# Side-chain choices for a minibinder against Pcc1

The binder covers an exposed β-strand edge and the neighbouring helical face of Pcc1, a KEOPS complex subunit from Halobacteria. The strand offers backbone hydrogen bonds, and beside it runs a largely hydrophobic strip bordered by charged side chains.

Target sequence: MTHRTSLVFSYDTPRVAAAVYGAVRVEAGDIEGDRTDAAVERDGDTVRVTVEGADLTALRAGVNTWTTLVGVAESTYETGRRTATQHS

Starting binder, 68 residues: QDKKKFDLTLEFDKDANRPLYEEALKEVEPVLIKLANGEEITDEDKEKLERLEAQGIRLSYNFFYGSQ

Predicted starting complex, target first:
Amino acid sequence: MTHRTSLVFSYDTPRVAAAVYGAVRVEAGDIEGDRTDAAVERDGDTVRVTVEGADLTALRAGVNTWTTLVGVAESTYETGRRTATQHS
Amino acid sequence: QDKKKFDLTLEFDKDANRPLYEEALKEVEPVLIKLANGEEITDEDKEKLERLEAQGIRLSYNFFYGSQ
Repeated sequence: MTHRTSLVFSYDTPRVAAAVYGAVRVEAGDIEGDRTDAAVERDGDTVRVTVEGADLTALRAGVNTWTTLVGVAESTYETGRRTATQHS
Repeated sequence: QDKKKFDLTLEFDKDANRPLYEEALKEVEPVLIKLANGEEITDEDKEKLERLEAQGIRLSYNFFYGSQ
């Protein structure tokens, strides 16, 4: 028996989604293999994080963690975008 | 028998208020627990879900029984 939450984040273009996806995967390496299972996928202009937990407490912790990670990835992308639009 | 599988989808629009992720989860978590346990939700609980949508966070949830 498992509980599942899908976090779906939509962006303006597939390029933004790909950048967020890449950053999320880097951060996720520190967390996977703990007490929750998660999968990160990209489909077009969306990034999907599917979190499974054996109980609601584990699921809640996983959702909170991954929502935070996506936020960090988005901030990292925005910082890099600003640098790219100024000068190389 | 009465073991529900809880399936939740949170959709975050590109215009969603990103700095409120943790606050949004805190608001919806008690409502999700009630739904997972088969409890009725109140008008206050519904308002919490509606506030998430106003912030660009759509919520879809399903409960279904699993065998085992």

In the starting complex, the binder's first strand pairs with target R4, S6, V8 and S10, while its first helix lies along target R60, V63, T67 and E74. All structures and outcomes here are computed predictions, so real binding may differ. Each trial is made from, and compared with, the best design so far, called the parent. Substitutions always refer to the binder.

## Trial 1: E22M

E22M, in the first helix, ranks higher and becomes the parent. The glutamate hydrogen-bonds to target T68, whereas methionine rests against target T67, which binder Y21 stops touching. A flexible nonpolar side chain may suit the threonine's methyl group well enough to offset the lost hydrogen bond in this setting.

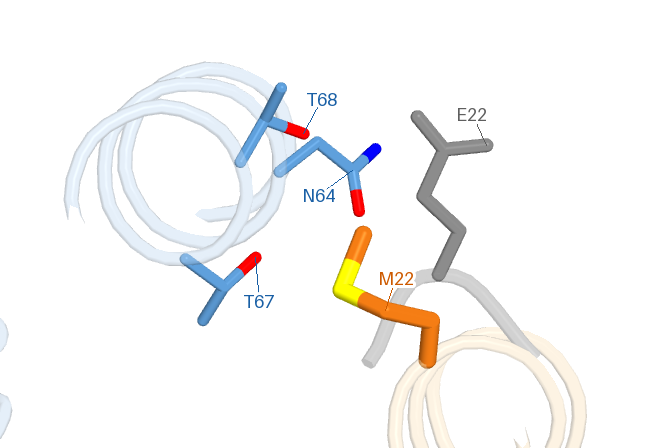
E22M beside target N64, T67 and T68, with the old side chain in gray, the new one in orange and target residues in blue. Throughout, dashed lines are the polar contacts of just the one model drawn; a bond that most other predictions lack is treated as absent in the text.

## Trial 2: E11T, M22R and G66P

With E11T, M22R and G66P together, predicted affinity is higher, and all three are carried forward. On the first strand, threonine keeps the glutamate's contact with target V8. Arginine at 22 gives up target T67 and only grazes T68, loop position 66 makes no lasting target contact as either residue, and binder A36 loses target L56.

The contacts show no obvious source for the gain. Threonine's preference for strands or proline's rigidity could help, but this trial cannot separate them.

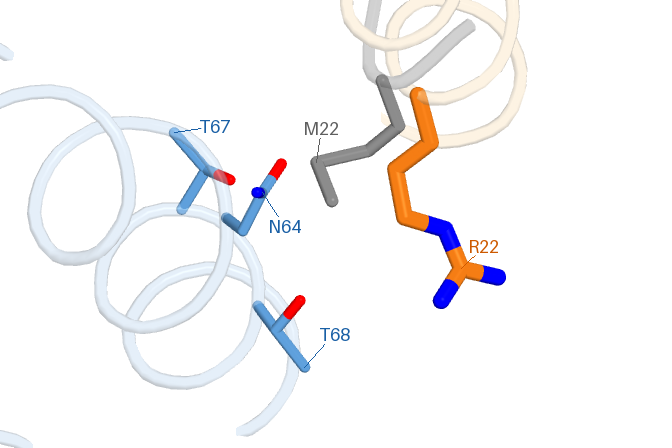
M22R with target N64, T67 and T68.

## Trial 3: L52Y

L52Y ranks far lower, so the parent stays. Position 52 is in the second helix, where neither side chain consistently reaches the target. Elsewhere, binder F6 gains target L56 and binder L25 loses target T67. These modest changes do not explain so large a drop, which may be an indirect effect of fitting a bulkier ring into the binder.

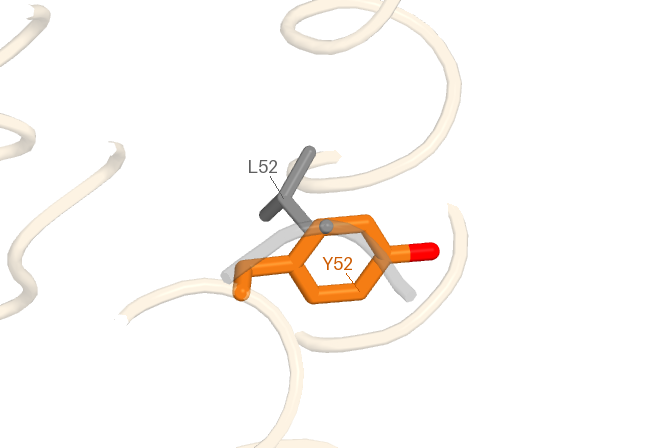
L52Y, with no target residue near enough to be drawn.

## Trial 4: R22E

R22E is predicted to weaken binding and is not kept. Arginine's glancing contact with target T68 gives way to an equally faint one between glutamate and target N64. Again binder F6 picks up target L56 while binder L25 leaves target T67. Neither residue at 22 forms a salt bridge with the target, so the charge reversal may act through how the helix sits in this parent.

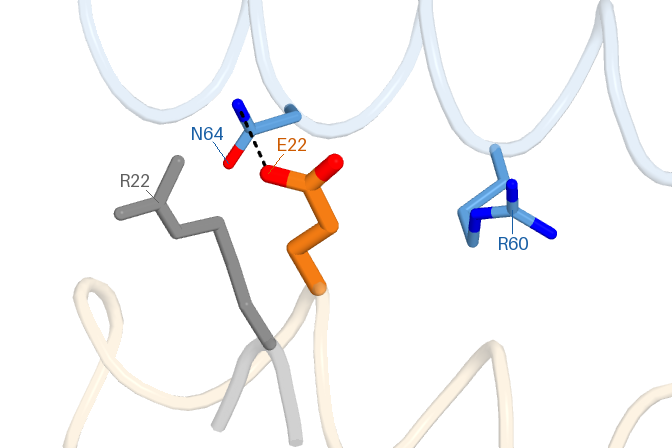
R22E near target R60 and N64, with the old binder superimposed on the new pose.

## Trial 5: L8Q

The modelled interface deteriorates with L8Q, in the first strand, and leucine stays. Both residues make backbone hydrogen bonds to target R4 and S6 and touch target T5. Glutamine adds a hydrogen bond to that threonine but loses leucine's contact with target L59.

Binder K5 also loses target T2, and new contacts from binder F6, Y21 and A36 do not make up the difference. The likely lesson is that this spot between the target's strand and helix suits a hydrocarbon better than an amide.

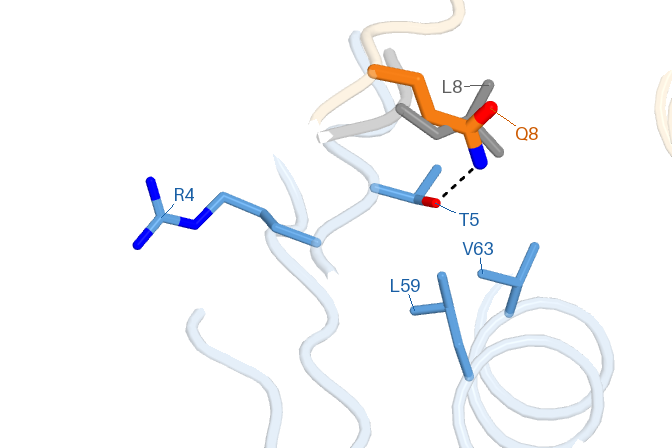
L8Q among target R4, T5, L59 and V63.

## Trial 6: L10H, R18P and L32K

The combination of L10H, R18P and L32K is far inferior by the score and is dropped. In the parent, binder L10 pairs with the target strand and nestles against target L7 and V63. In the first helix, binder R18 forms a salt bridge with target E74 and a hydrogen bond to the backbone of target S10, while binder L32 skims target L59 and V63.

The variant cannot be placed reliably, so its contacts are unknown. Polar residues facing a hydrophobic surface and a proline in a helix are all plausible causes.

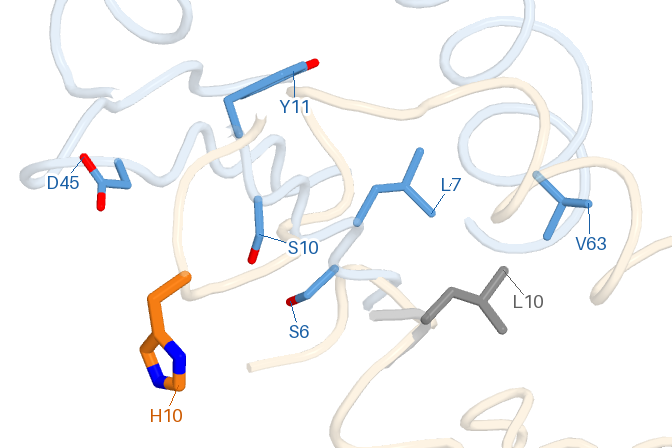
L10H overlaid on the earlier design's pose, with target residues including S6, L7 and V63.

## Trial 7: R22E, A54E and Q55N

Predicted affinity is lower with R22E, A54E and Q55N, leaving the parent in place. Glutamate at 22 brushes target N64 and T68, where arginine brushes only T68. Loop positions 54 and 55 have no persistent target contact before or after. The result resembles R22E alone, suggesting that these loop substitutions do little to offset it.

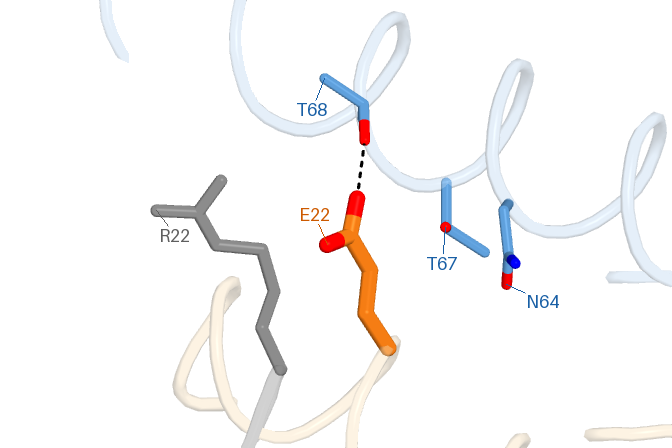
R22E with target N64, T67 and T68.

## Trial 8: F6S, D7Y and R18S

F6S, D7Y and R18S together are predicted to weaken binding greatly, and none is kept. In the parent's first strand, F6 lies against target H3 and L59, and D7 forms a salt bridge with target R4. Binder R18 pairs with target E74.

The prediction gives no dependable arrangement for the variant. Serine cannot cover the surface a phenyl ring does, and the charges behind those salt bridges are gone, but each substitution's share of the loss is unknown.

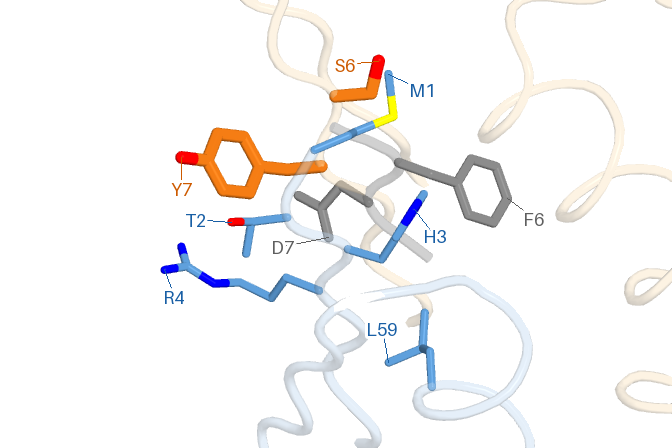
F6S and D7Y beside target M1, T2, H3, R4 and L59.

## Trial 9: Q55N

Q55N alone ranks about level with the parent, which is retained. Shortening this loop side chain preserves its amide, and neither version holds a contact with the target. That fits a conservative change outside the interface.

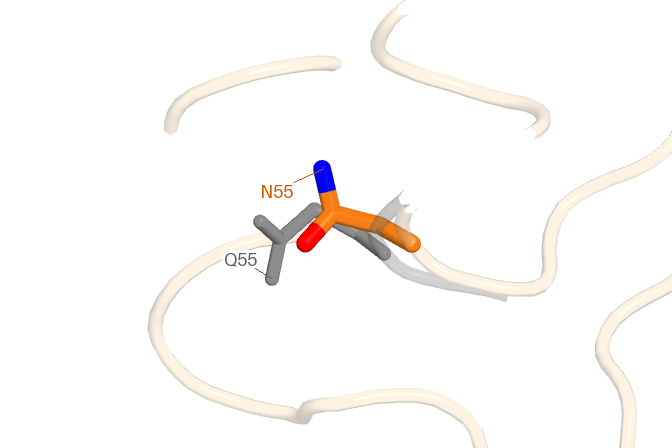
Q55N, with no target residue within drawing distance.

## Trial 10: F12G

With F12G, the modelled interface deteriorates sharply, so phenylalanine stays. In the parent, this first-strand residue sets its ring against target L7, F9 and T67 while its backbone bonds to target V8 and S10. With glycine, the binder's position becomes uncertain.

Here a single substitution accounts for the whole effect. Removing the ring probably leaves a hydrophobic patch uncovered, and glycine's flexibility may also loosen the strand.

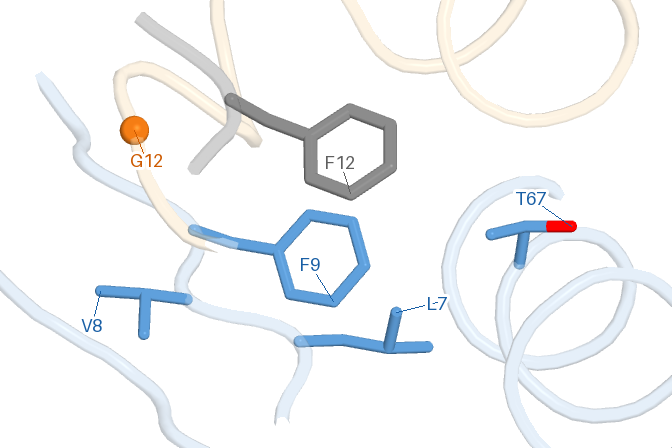
F12G overlaid on the earlier design's pose, with target L7, V8, F9 and T67.

## Trial 11: K3I, K4R and E29Q

Predicted affinity is essentially unchanged by K3I, K4R and E29Q, and they are not adopted. In the N-terminal loop, position 3 has no stable target contact either way, and position 4 shifts a light touch from target M1 to T2. In the first helix, E29's salt bridge to target R60 is replaced by a glutamine hydrogen bond to target N64, and binder L25 loses target V63. The salt bridge therefore looks replaceable, at least alongside these other changes.

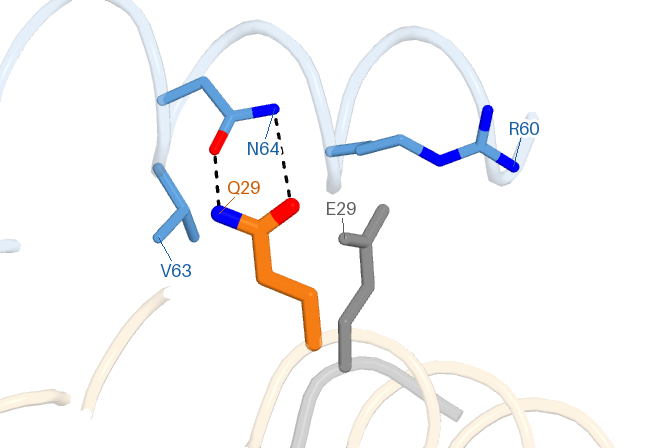
E29Q with target R60, V63 and N64.

## Trial 12: K5N, F6S and F12Y

The first-strand set K5N, F6S and F12Y ranks far lower and is discarded. The parent's K5 touches target T2, its F6 meets target H3 and L59, and its F12 meets target L7, F9 and T67. No trustworthy placement emerges for the variant.

F6S has now appeared in two large losses, which makes it a suspect, though it is isolated in neither. Tyrosine's hydroxyl could also be costly to bury at position 12.

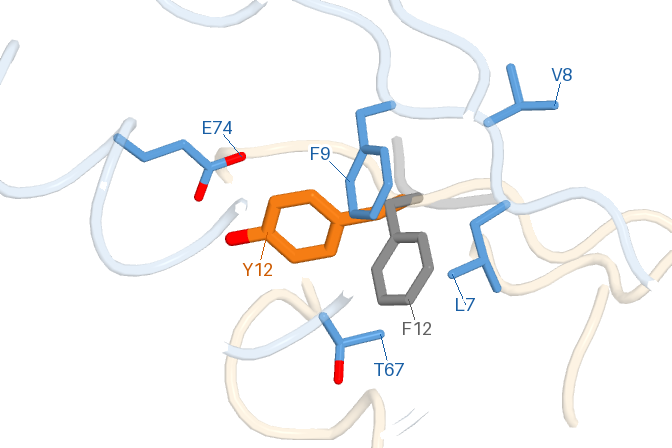
F12Y among target L7, V8, F9, T67 and E74.

## Trial 13: L10I, F12V and R18L

Predicted affinity is much lower with L10I, F12V and R18L, so the parent stands. The original residues reach target L7 and V63 from position 10, target L7, F9 and T67 from position 12, and target S10 and E74 from position 18. The new complex is too uncertain to read contacts from.

All three replacements are hydrophobic, so that property alone seems insufficient. Isoleucine branches differently, valine has less reach than phenylalanine, and leucine cannot form a salt bridge. Any of these could contribute.

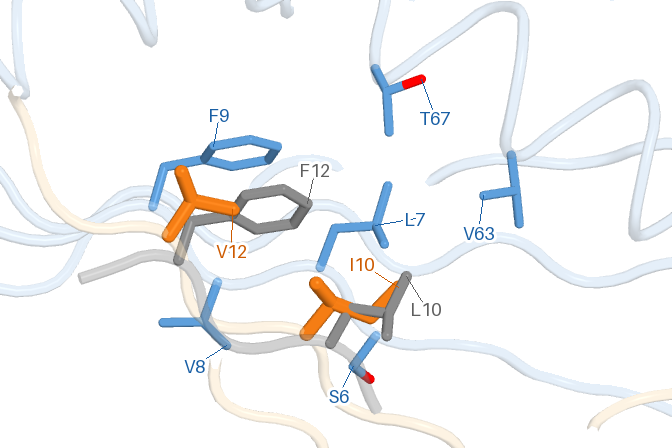
F12V and L10I with target S6, L7, V8, F9, V63 and T67.

## Trial 14: K3E

K3E is roughly equal to the parent by the score and is not carried forward. Neither lysine nor glutamate settles against the target from this loop, so the charge here appears to matter little. Binder L25 loses target T67 without evident cost, a reason not to blame that contact alone for the drops in trials 3 and 4.

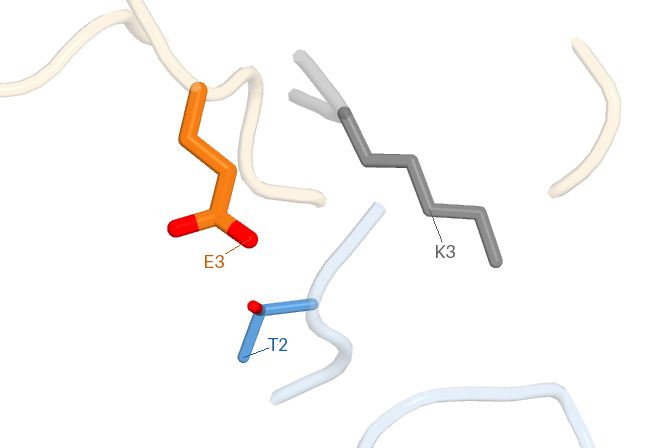
K3E near target T2, with the old binder superimposed on the new pose.

## Trial 15: R22E, L52Y and Q55N

Combining R22E, L52Y and Q55N is predicted to strengthen binding greatly, and this variant becomes the parent. The substituted residues do little directly: position 22 trades a faint contact with target T68 for one with N64, while 52 and 55 still have no regular target partner.

The binder does shift on the target. Binder K5 now meets target H3, and binder F6 gains a backbone hydrogen bond to that histidine and a contact with target L56. Binder F12 loses its backbone bond to target S10, and binder L25 loses target T67.

Singly, on the same parent, R22E ranks lower, L52Y far lower and Q55N about level, so the effects are not additive. A better seat around binder F6 is one possible reason, but similar contacts appear in lower-ranked variants and cannot fully explain the gain.

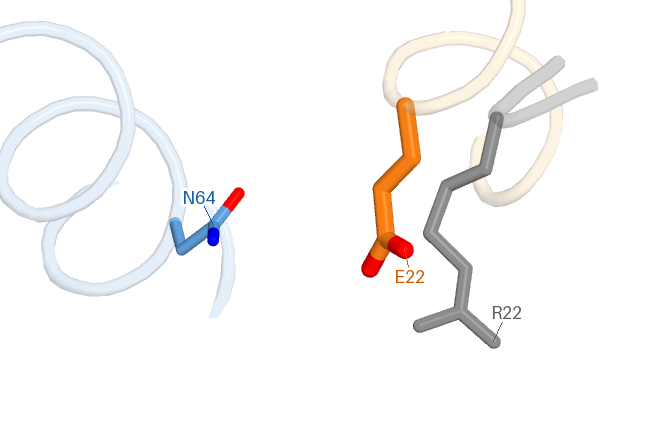
R22E near target N64, with the old binder superimposed on the new pose.

## Trial 16: F6K

F6K is far inferior to the new parent by the score and is rejected. The phenylalanine sits against target H3, L56 and L59, with backbone hydrogen bonds to target H3 and R4. The lysine variant has no well-defined position on the target. Lysine could make the same backbone bonds, so the likely problem is exchanging a broad nonpolar ring for a charged chain beside the target's leucines.

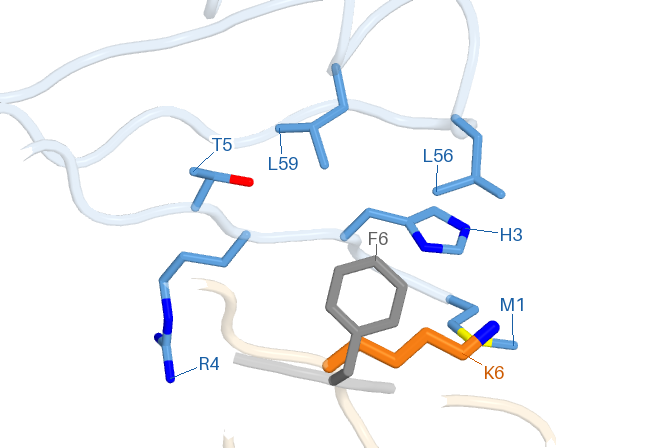
F6K among target M1, H3, R4, T5, L56 and L59.

## Trial 17: R18F

R18F ranks much lower, and arginine is retained. From the first helix, the parent's R18 leans on target F9 and forms a salt bridge with target E74. With phenylalanine, the complex is no longer predicted with confidence. A ring might suit target F9 but cannot pair with a carboxylate, which suggests that arginine's long chain and positive tip are useful together.

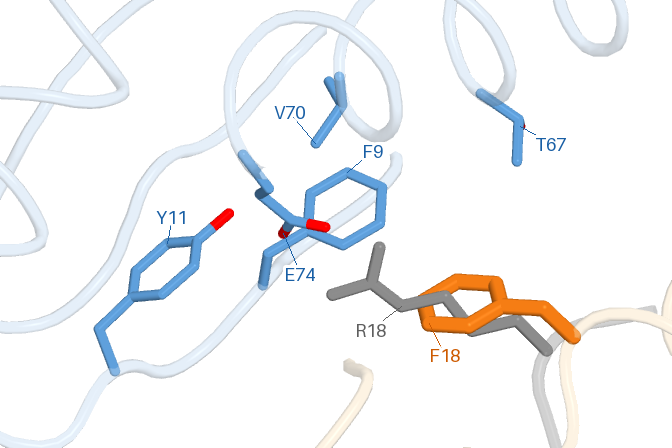
R18F overlaid on the earlier design's pose, with target F9, Y11, T67, V70 and E74.

## The best design and what the predictions favor

The best design overall comes from trial 15. It ranks far higher than the start, and its interface is confidently predicted. It carries E11T, L52Y, Q55N and G66P, with position 22 back at its original glutamate.

Final sequence: QDKKKFDLTLTFDKDANRPLYEEALKEVEPVLIKLANGEEITDEDKEKLERYEANGIRLSYNFFYPSQ

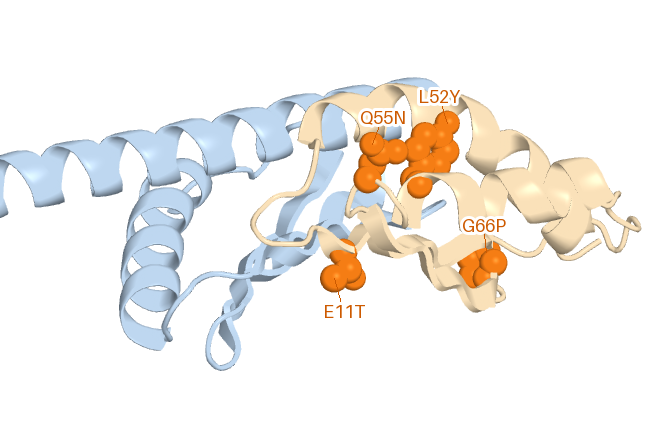
The whole final complex, with the target in pale blue, the binder in pale orange and side chains that differ from the start as orange spheres.

The predictions favor a binder strand that pairs with the target's edge from R4 to V8 and presents hydrophobic side chains at alternating positions. Single substitutions support phenylalanine at binder 6, against target H3, L56 and L59, leucine at binder 8, and phenylalanine at binder 12, against target L7 and F9. Binder L10 fits the pattern, though it is changed only in combinations. On the strand's other face, binder D7 pairs with target R4.

From the first helix, the predictions favor arginine at 18, reaching target E74. Binder Y21 and L25 cover the area around target V63 but are not varied, and the salt bridge from binder E29 to target R60 appears negotiable. Binder positions 22, 52 and 55 are best judged as a set, with glutamate, tyrosine and asparagine favored together.

For predicted affinity, avoid shrinking or charging the strand's aromatic residues, putting polar groups on its hydrophobic face, or removing the positive charge opposite target E74.